# Nanobody mutations against a ubiquitin-like protease domain

The site on this ubiquitin-like protease family profile domain-containing protein, from Eurotiomycetidae, poses a mixed chemical problem. Hydrophobic side chains from helices and a strand need covering, while nearby backbone groups and charged residues need hydrogen-bond partners or access to water.

Target sequence: MTSLPNQTCSAAAVRKVQNEILAGLPLNTLYVVLYVRTDPPIANDFHWGLYFHTDYSGGFKYHVKNPSTDGKGWLADHGRTGGLLKSNLLCVVNQIARVPGDKVAQIDPIMRSYDENLNAMHGITCRVWVLAITQKLMDKSIVHCSSVKDLEAECLSVGNGYMVEAVNSR

Starting nanobody (VHH): EVQLQASGGGLVQPGGSLRLSCAASGIIRLRYLESWYRQAPGKQREVVATILLGQLKSYQDSVEGRFTISRDMAKNTVYLQMNSLKPEDTAVYFCNAILRGRGLEEYWGQGTQVTVSS

A model of the two together, with the target as the first chain:
């Protein structure tokens, strides 16, 4: 049995599907998101962030980055996005909470709670920051998981599994 | 070249179950969107279920709660578990994959017939 002939899919058709999937995500839902850094991907080498899906067209992405070698250090880079699913590098979208309506207003302040002190965080990386925020969310009973260590292992397992896509390539 | 092989169709009574499989072969990098479509006689091909990045799922309203799409990373296979089947589910089912490379490349498997009849 053989597949149908290969053809190039239009960007508009893919964008429609992306928008439909995004609009279908449950509202007020938090995710850990991971991005591959390289092609080919390197195991355990991801950029980490958080996504809060707040309406049918998008939500808020929260992450920290270190964009310079000249001593600027880590910076918060938070903002609204409708394009989560458009990233070529996105590989993990791991749901961690459905946020009750009465706790929605707490999310943004929690996400920003380290922003003035990022470079004082011990061993700061994007991953360390995500796990620290997740621990705060657990302490507020917004996220329910056994531990941030277990969540880290789960997210890495999913991301590393993304890398094992090659089959019968001789 | 990427090839998709759909299987698992058959004849089943109303209320029954089937599991469709879509096995992929060839060099596959960065799977993006994988879907099951169906086409009943005289009707246009329609999307039934979609899975993005092997993780985010979407369903046609008429199958939600009865059908489950999933992906087995180790076997490089996408499944459609179809429960509580109804005569209106009768169709040829096609799997589809959109891969990310230099652009978006779309691939289709051959259809597998599902017939729900008393």
């Amino acid at each position: 049995m053989t597949s149908l002939p290969n053809q190039t899919c239009s960007a508009a058709a893919v964008r429609k599907v992306q928008n439909e999937i995004l609009a279908g995500l449950p509202l007020n839902t938090l995710y850990v998101v991971l991005y591959v850094r390289t092609d080919p991907p390197i195991a355990n080498d991801f950029h980490w962030g958080l996504y809060f899906h707040t309406d049918y067209s998008g939500g808020f992405k929260y992450h920290v980055k270190n964009p310079s070698t000249d001593g600027k250090g880590w910076l918060a880079d938070h903002g609204r996005t409708g394009g989560l699913l458009k990233s070529n590098l996105l590989c993990v979208v791991n749901q961690i909470a459905r946020v009750p309506g009465d706790k929605v207003a707490q999310i943004d302040p929690i996400m920003r709670s380290y922003d003035e002190n990022l470079n004082a965080m011990h061993g700061i990386t994007c991953r360390v920051w995500v796990l620290a925020i997740t621990q705060k969310l657990m302490d507020k009973s917004i996220v329910h998981c056994s531990s941030v260590k277990d969540l880290e292992a789960e997210c890495l397992s999913v991301g590393n599994g993304y890398m094992v896509e090659a089959v019968n390539s001789r | 070249e990427v090839q998709l092989q759909a299987s698992g169709g058959g004849l089943v009574q109303p209320g029954g179950s089937l599991r469709l499989s879509c096995a992929a072969s060839g060099i596959i990098r960065l799977r993006y969107l994988e879907s099951w479509y169906r086409q009943a006689p005289g009707k246009q091909r329609e999307v039934v279920a979609t899975i993005l990045l092997g993780q985010l799922k979407s369903y046609q309203d008429s199958v939600e709660g009865r059908f489950t799409i999933s992906r087995d990373m180790a076997k490089n296979t996408v499944y459609l578990q179809m429960n509580s089947l109804k005569p209106e589910d009768t169709a040829v089912y096609f799997c589809n994959a959109i891969l990310r490379g230099r652009g978006l490349e779309e691939y289709w498997g051959q259809g597998t017939q599902v017939t729900v009849s008393s």

All structures and binding outcomes here come from computation, not measurement. Numbering runs sequentially along each chain and follows no antibody scheme. Mutated positions always belong to the binder, and each variant is compared with the parent sequence, the best design up to that point.

In the starting model, binder CDR1 meets target V17, Q18, Y162 and E165. CDR2 covers target I21, L25 and L85 and hydrogen-bonds to the strand at C91 and V93. CDR3 pairs with the target backbone at Q7 and C9.

## L to F at position 30, L to W at position 56, L to M at position 104

This variant is predicted to bind far less strongly, so the parent sequence stays. The three leucines pack against target Y162 (position 30), I21, L25 and V93 (position 56), and V14 (position 104). The replacements are all hydrophobic, which suggests a problem of shape, but no reliable pose emerges to show which is responsible.

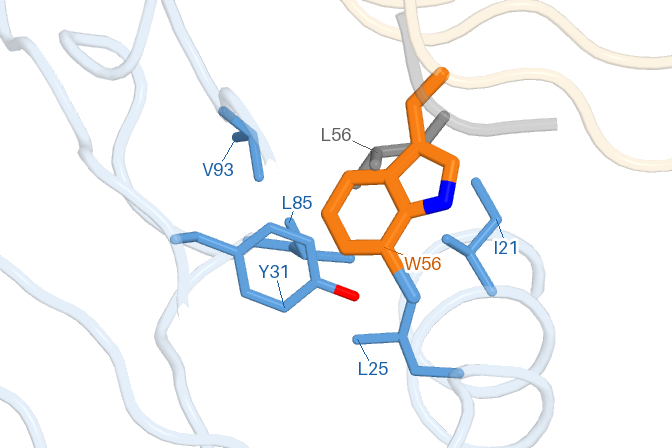
L to W at position 56 near target I21, L25 and V93, with the old side chain gray, the new one orange and target residues blue. These views use one predicted model apiece and draw its polar contacts as dashes; the discussion ignores those that don't recur across predictions.

## L to Y at position 56, E to V at position 105, Y to F at position 107

These mutations reduce predicted binding and are dropped. Binder Y56 keeps the leucine's packing and adds a hydrogen bond to the target V93 backbone. However, F107 lacks the hydroxyl and loses the bond to target N6, V105 has no lasting contact, and binder Q55 and L104 lose bonds to the target C91 and C9 backbones. Those losses may outweigh the gain.

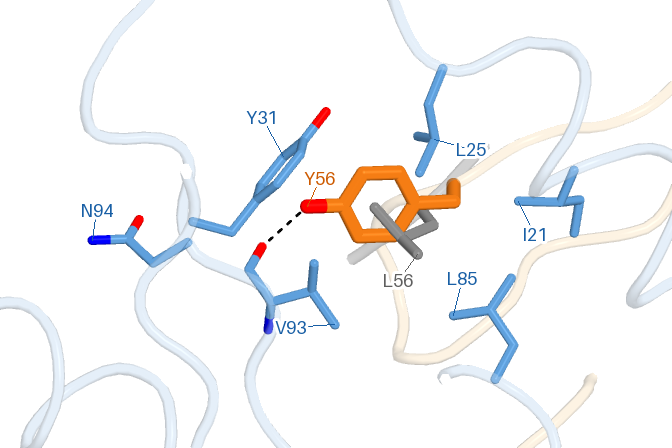
L to Y at position 56 beside target I21, L25 and V93.

## E to Y at position 105

The binder bearing this mutation is expected to stick about as well as the parent sequence, which is retained. The glutamate only grazes target N6 and Q7, and the tyrosine only Q7, so neither appears to contribute much. Binder Y107 trades its contacts with target N6 for packing on P5.

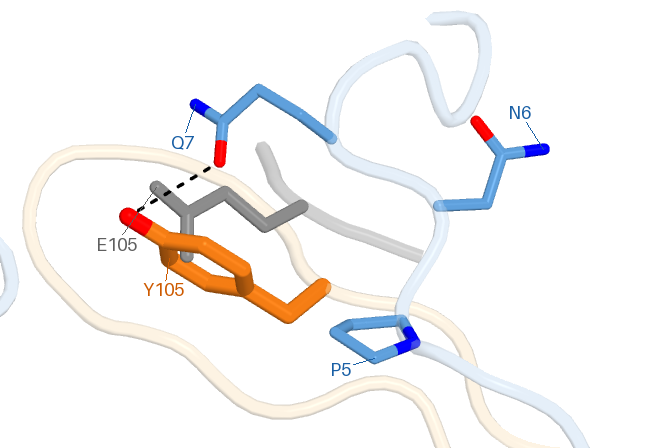
E to Y at position 105 near target P5, N6 and Q7.

## I to F at position 27, R to Y at position 31, L to F at position 56

With these mutations, the parent sequence is roughly matched in predicted binding, and it stays. Position 31 exchanges a salt bridge to target E165 for packing on Y162. Binder F56 covers the same residues as leucine, and F27 loses a marginal contact. The pose shifts and several hydrogen bonds to the target backbone disappear, so gains and losses may be cancelling.

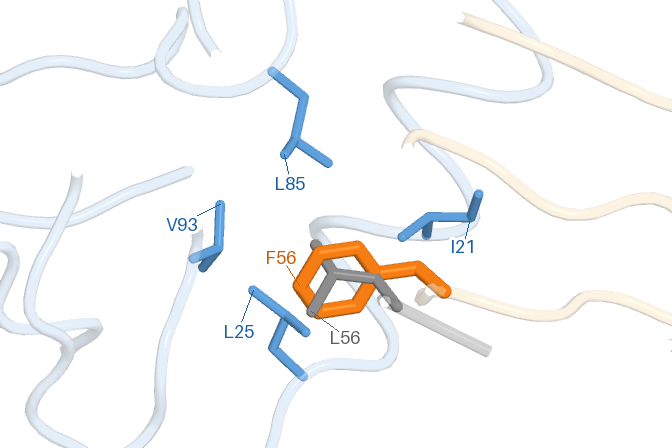
L to F at position 56 among target I21, L25, L85 and V93.

## L to P at position 53

The predicted effect of this mutation is a large reduction in binding, and it is discarded. Binder L53 packs on target L90 and Y162, whereas the proline variant has no dependable pose. Proline shortens the hydrophobic reach, removes a backbone NH and restricts the loop, any of which could disrupt CDR2.

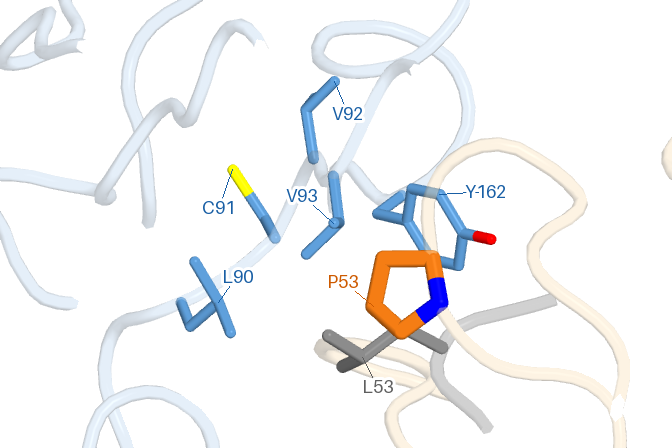
L to P at position 53 near target L90 and Y162.

## Q to R at position 55

For the binder carrying this mutation, modelled association is on par with the parent sequence, which remains. The glutamine bonds to the backbone of target C91 and V93 and packs on V92, while arginine merely brushes that region. New contacts from binder L53 and M73 to target Y162 may compensate.

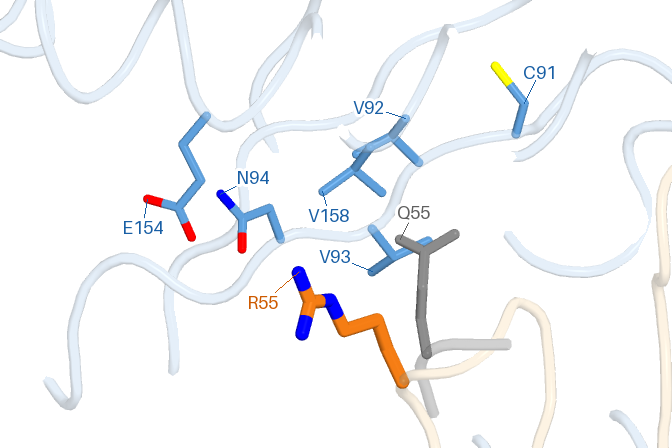
Q to R at position 55 beside target C91, V92, V93 and E154.

## L to N at position 53, L to D at position 104, E to K at position 106

This variant is expected to bind much less strongly and is set aside. Two leucines that cover hydrophobic target residues (L90 and Y162, and V14) become polar, and the charge reverses where the binder backbone pairs with target Q7. Lost hydrophobic burial is a plausible cause, but there is no trustworthy pose and the mutations cannot be separated.

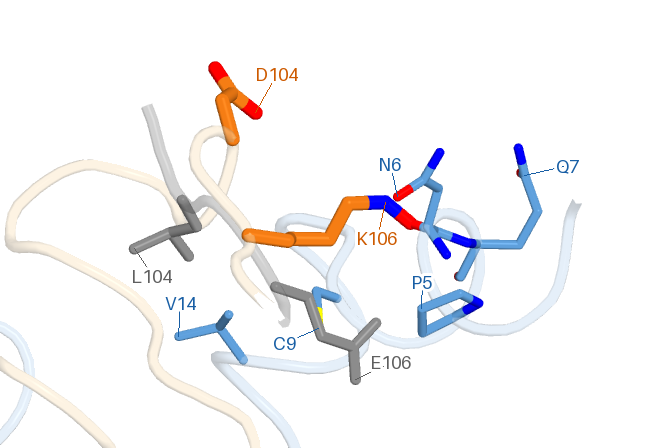
E to K at position 106 and L to D at position 104 near target Q7, C9 and V14.

## L to G at position 30

This mutation improves predicted binding, and the variant becomes the parent sequence. The leucine's packing on target Y162 is gone, and glycine only skims V164 and E165. Elsewhere, binder M73 now packs on target Y162 and I98 on V14, although Y107 loses its bond to N6. A smaller, more flexible residue may let the surrounding binder settle more favorably.

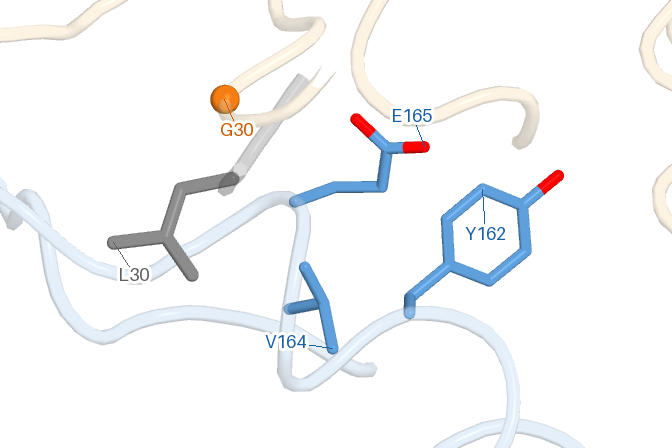
L to G at position 30 near target Y162, V164 and E165.

## L to Y at position 104

The binder bearing this mutation is predicted to stick better than the parent sequence and replaces it. Both residues bond backbone to backbone with target C9 and pack on A11 and V14. Tyrosine also packs on C9, a contact that binder I98 gives up. The broad ring probably covers this small hydrophobic patch more fully.

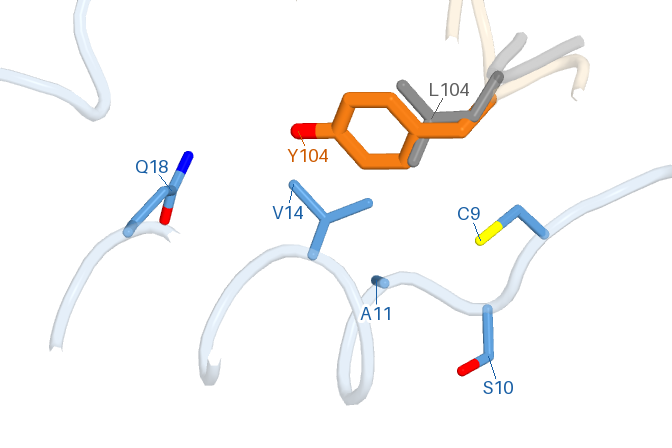
L to Y at position 104 against target C9, A11 and V14.

## R to T at position 31, G to Y at position 54, R to L at position 100

Against this variant, the parent sequence is the better predicted binder and is kept. Binder R100 bonds to the backbone of target S87, N88 and A166, which a leucine side chain cannot do. T31 gives up the salt bridge to target E165 for a hydrogen bond to Y162, and Y54 swaps a backbone bond to Y162 for packing on V158. The pose shifts, and the lost polar network is a likely, though shared, cost.

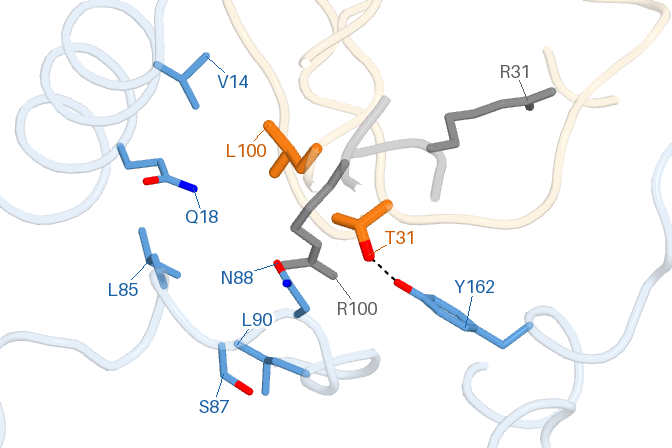
R to L at position 100 and R to T at position 31 near target S87, N88 and Y162.

## L to W at position 56

Alone, this mutation causes a large reduction in predicted binding and is rejected. Tryptophan keeps the packing on target I21, L25 and V93 and adds L85, so the contacts do not explain the result. The double ring may be too bulky, which would also fit the earlier variant containing it.

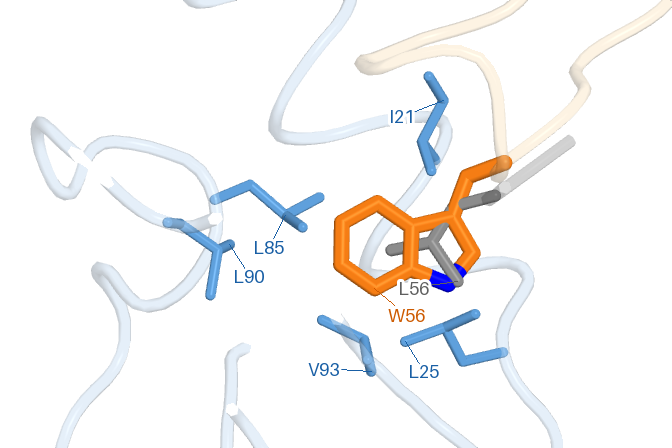
L to W at position 56 among target I21, L25, L85 and V93.

## R to I at position 29, Y to F at position 32, L to G at position 56

Modelled association is strongly disfavored for this variant, leaving the parent sequence in place. Binder I29 loses the arginine's salt bridge to target D39 and its contacts with V167 to S169. F32 packs on target I21 but lacks the hydrogen bonds that tyrosine makes to Q18 and the L85 backbone. G56 leaves the leucine's hydrophobic patch almost untouched. The pose moves, and any of these losses could contribute.

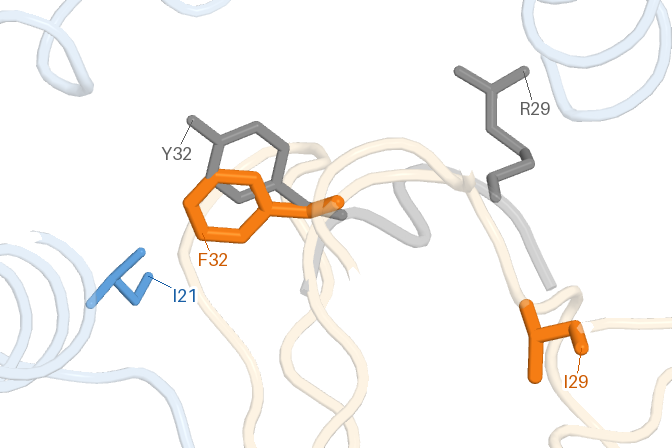
R to I at position 29 and Y to F at position 32, with the old binder laid onto the new pose and target I21 shown.

## Y to S at position 104

This variant is predicted to bind less strongly and is not carried forward. Serine preserves the backbone bond to target C9 but loses the packing on C9, A11 and V14, and binder R29 also loses contacts. Taken with the leucine and tyrosine results, this suggests that side-chain coverage matters here beyond backbone pairing.

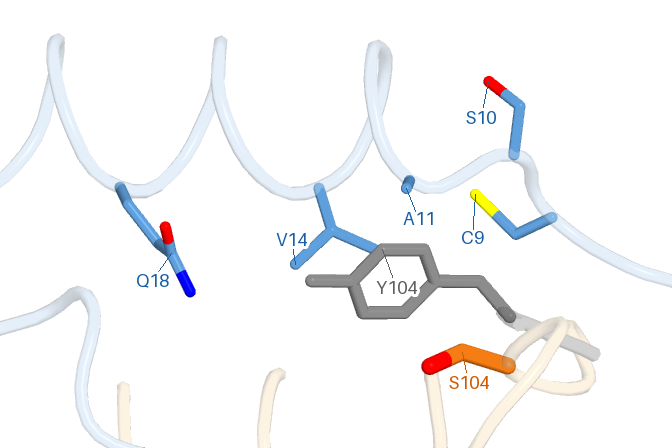
Y to S at position 104 beside target C9, A11 and V14.

## R to G at position 29, L to F at position 53, Y to W at position 107

These mutations reduce predicted binding, so the parent sequence stands. Binder F53 extends its packing from target L90 to C91 and V93, and W107 packs on P5 and N6 without the former hydrogen bond. G29 loses the salt bridge to target D39, and binder G30 and R31 lose backbone bonds to V167 and E165. The added aromatic packing apparently does not offset these losses.

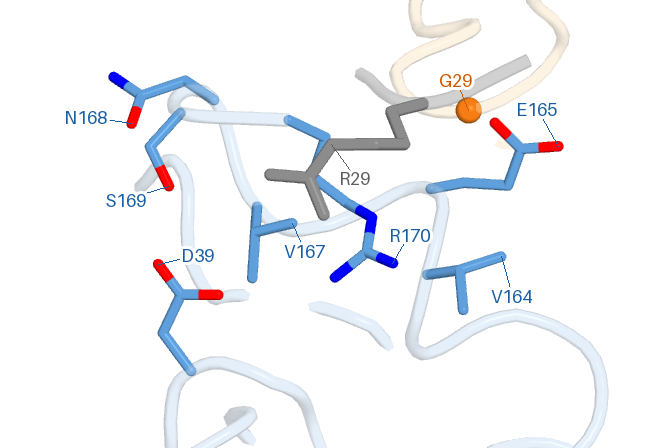
R to G at position 29 near target D39, V167, N168 and S169.

## Q to L at position 55

The binder bearing this mutation is expected to stick less well than the parent sequence, which is kept. Leucine packs on target V92 and V93 but cannot hydrogen-bond to the strand, and the pose shifts. Arginine lost those bonds without a clear penalty in an earlier parent sequence, so they are not the whole explanation. A polar side chain may simply suit this exposed backbone better.

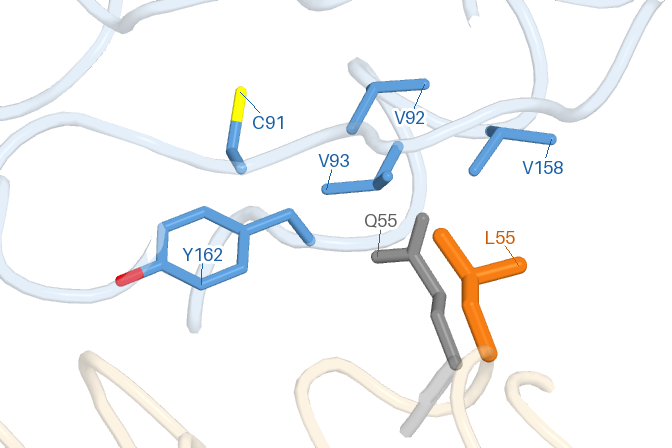
Q to L at position 55 beside target C91, V92 and V93.

## S to A at position 58, G to F at position 101, Y to P at position 104

The parent sequence is predicted to be a far better binder than this variant, and it stays. Binder A58 still packs on target I21, and F101 gains packing on Y162 in a shifted pose. P104, with no backbone NH or aromatic ring, loses both the bond to target C9 and the packing around V14. It is the likeliest cause, though it is not isolated.

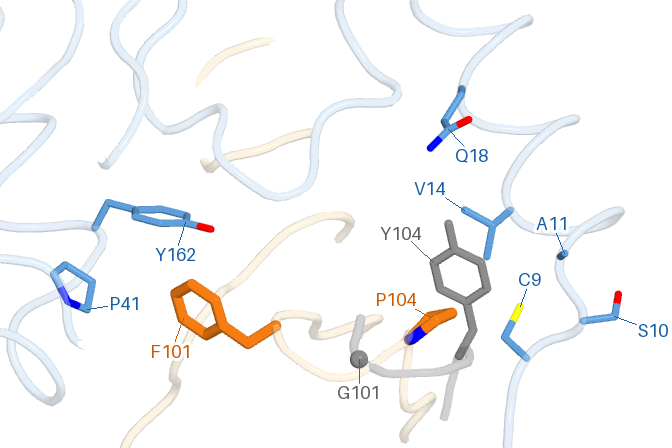
Y to P at position 104 and G to F at position 101 near target C9, V14 and Y162.

## R to Y at position 31, S to K at position 58, E to R at position 105

The predicted effect is an improvement, and all three mutations are carried forward. Binder K58 extends its packing from target I21 to E20, where a positive charge may be welcome. Y31 gives up the salt bridge to target E165, which binder R100 supplies in this model, and R105 makes only glancing contacts. Binder L53 gains contacts with target C91 and Y162, while R29 loses its salt bridge to D39. No single mutation can take the credit.

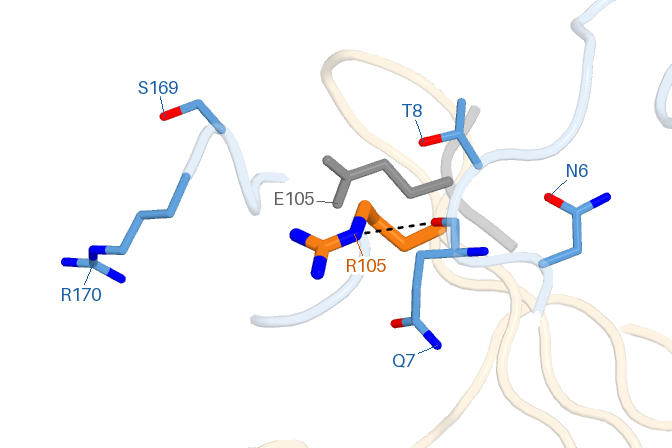
E to R at position 105 near target Q7, T8 and R170.

## The resulting design

This last variant is the best overall, with a confidently modelled interface and predicted binding far better than the start. It carries G30, Y31, K58, Y104 and R105.

Final sequence: EVQLQASGGGLVQPGGSLRLSCAASGIIRGYYLESWYRQAPGKQREVVATILLGQLKKYQDSVEGRFTISRDMAKNTVYLQMNSLKPEDTAVYFCNAILRGRGYREYWGQGTQVTVSS

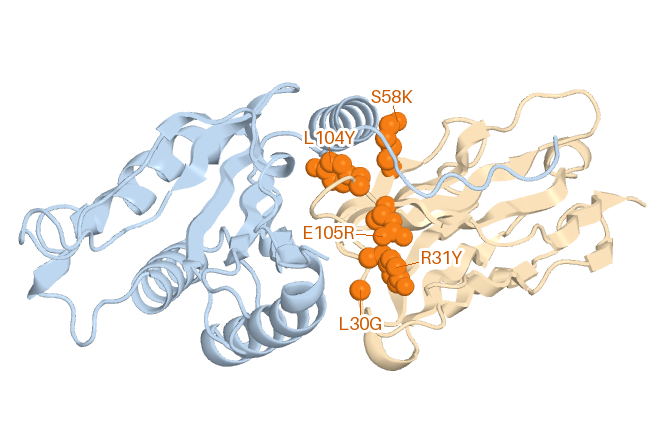
The final complex, with the target pale blue, the binder pale orange and side chains that differ from the start as orange spheres.

## What the target wants

The predictions favor moderately sized hydrophobic side chains in CDR2. Binder L52 and L56 cover the target patch around I21 and L85, while L53 covers L90 and Y162. In CDR3, they favor tyrosine at position 104, lying across target C9, A11 and V14, with backbone pairing from positions 104 and 106 intact. At position 30, they prefer glycine to leucine.

The favored design also keeps polar anchors: binder Q55 on the target strand, Y32 on Q18 and the L85 backbone, and R100 on N88, L90 and E165. The evidence for Y32 and R100 comes only from combined mutations. Position 105 appears tolerant, and the salt bridges from positions 29 and 31 are dispensable in the final model.

The predictions argue against tryptophan at position 56, proline at 53, leucine at 55 and serine at 104. Less directly, they disfavor proline or aspartate at 104, asparagine at 53 and glycine at 56. Extra contacts alone are a poor guide to predicted binding at this site.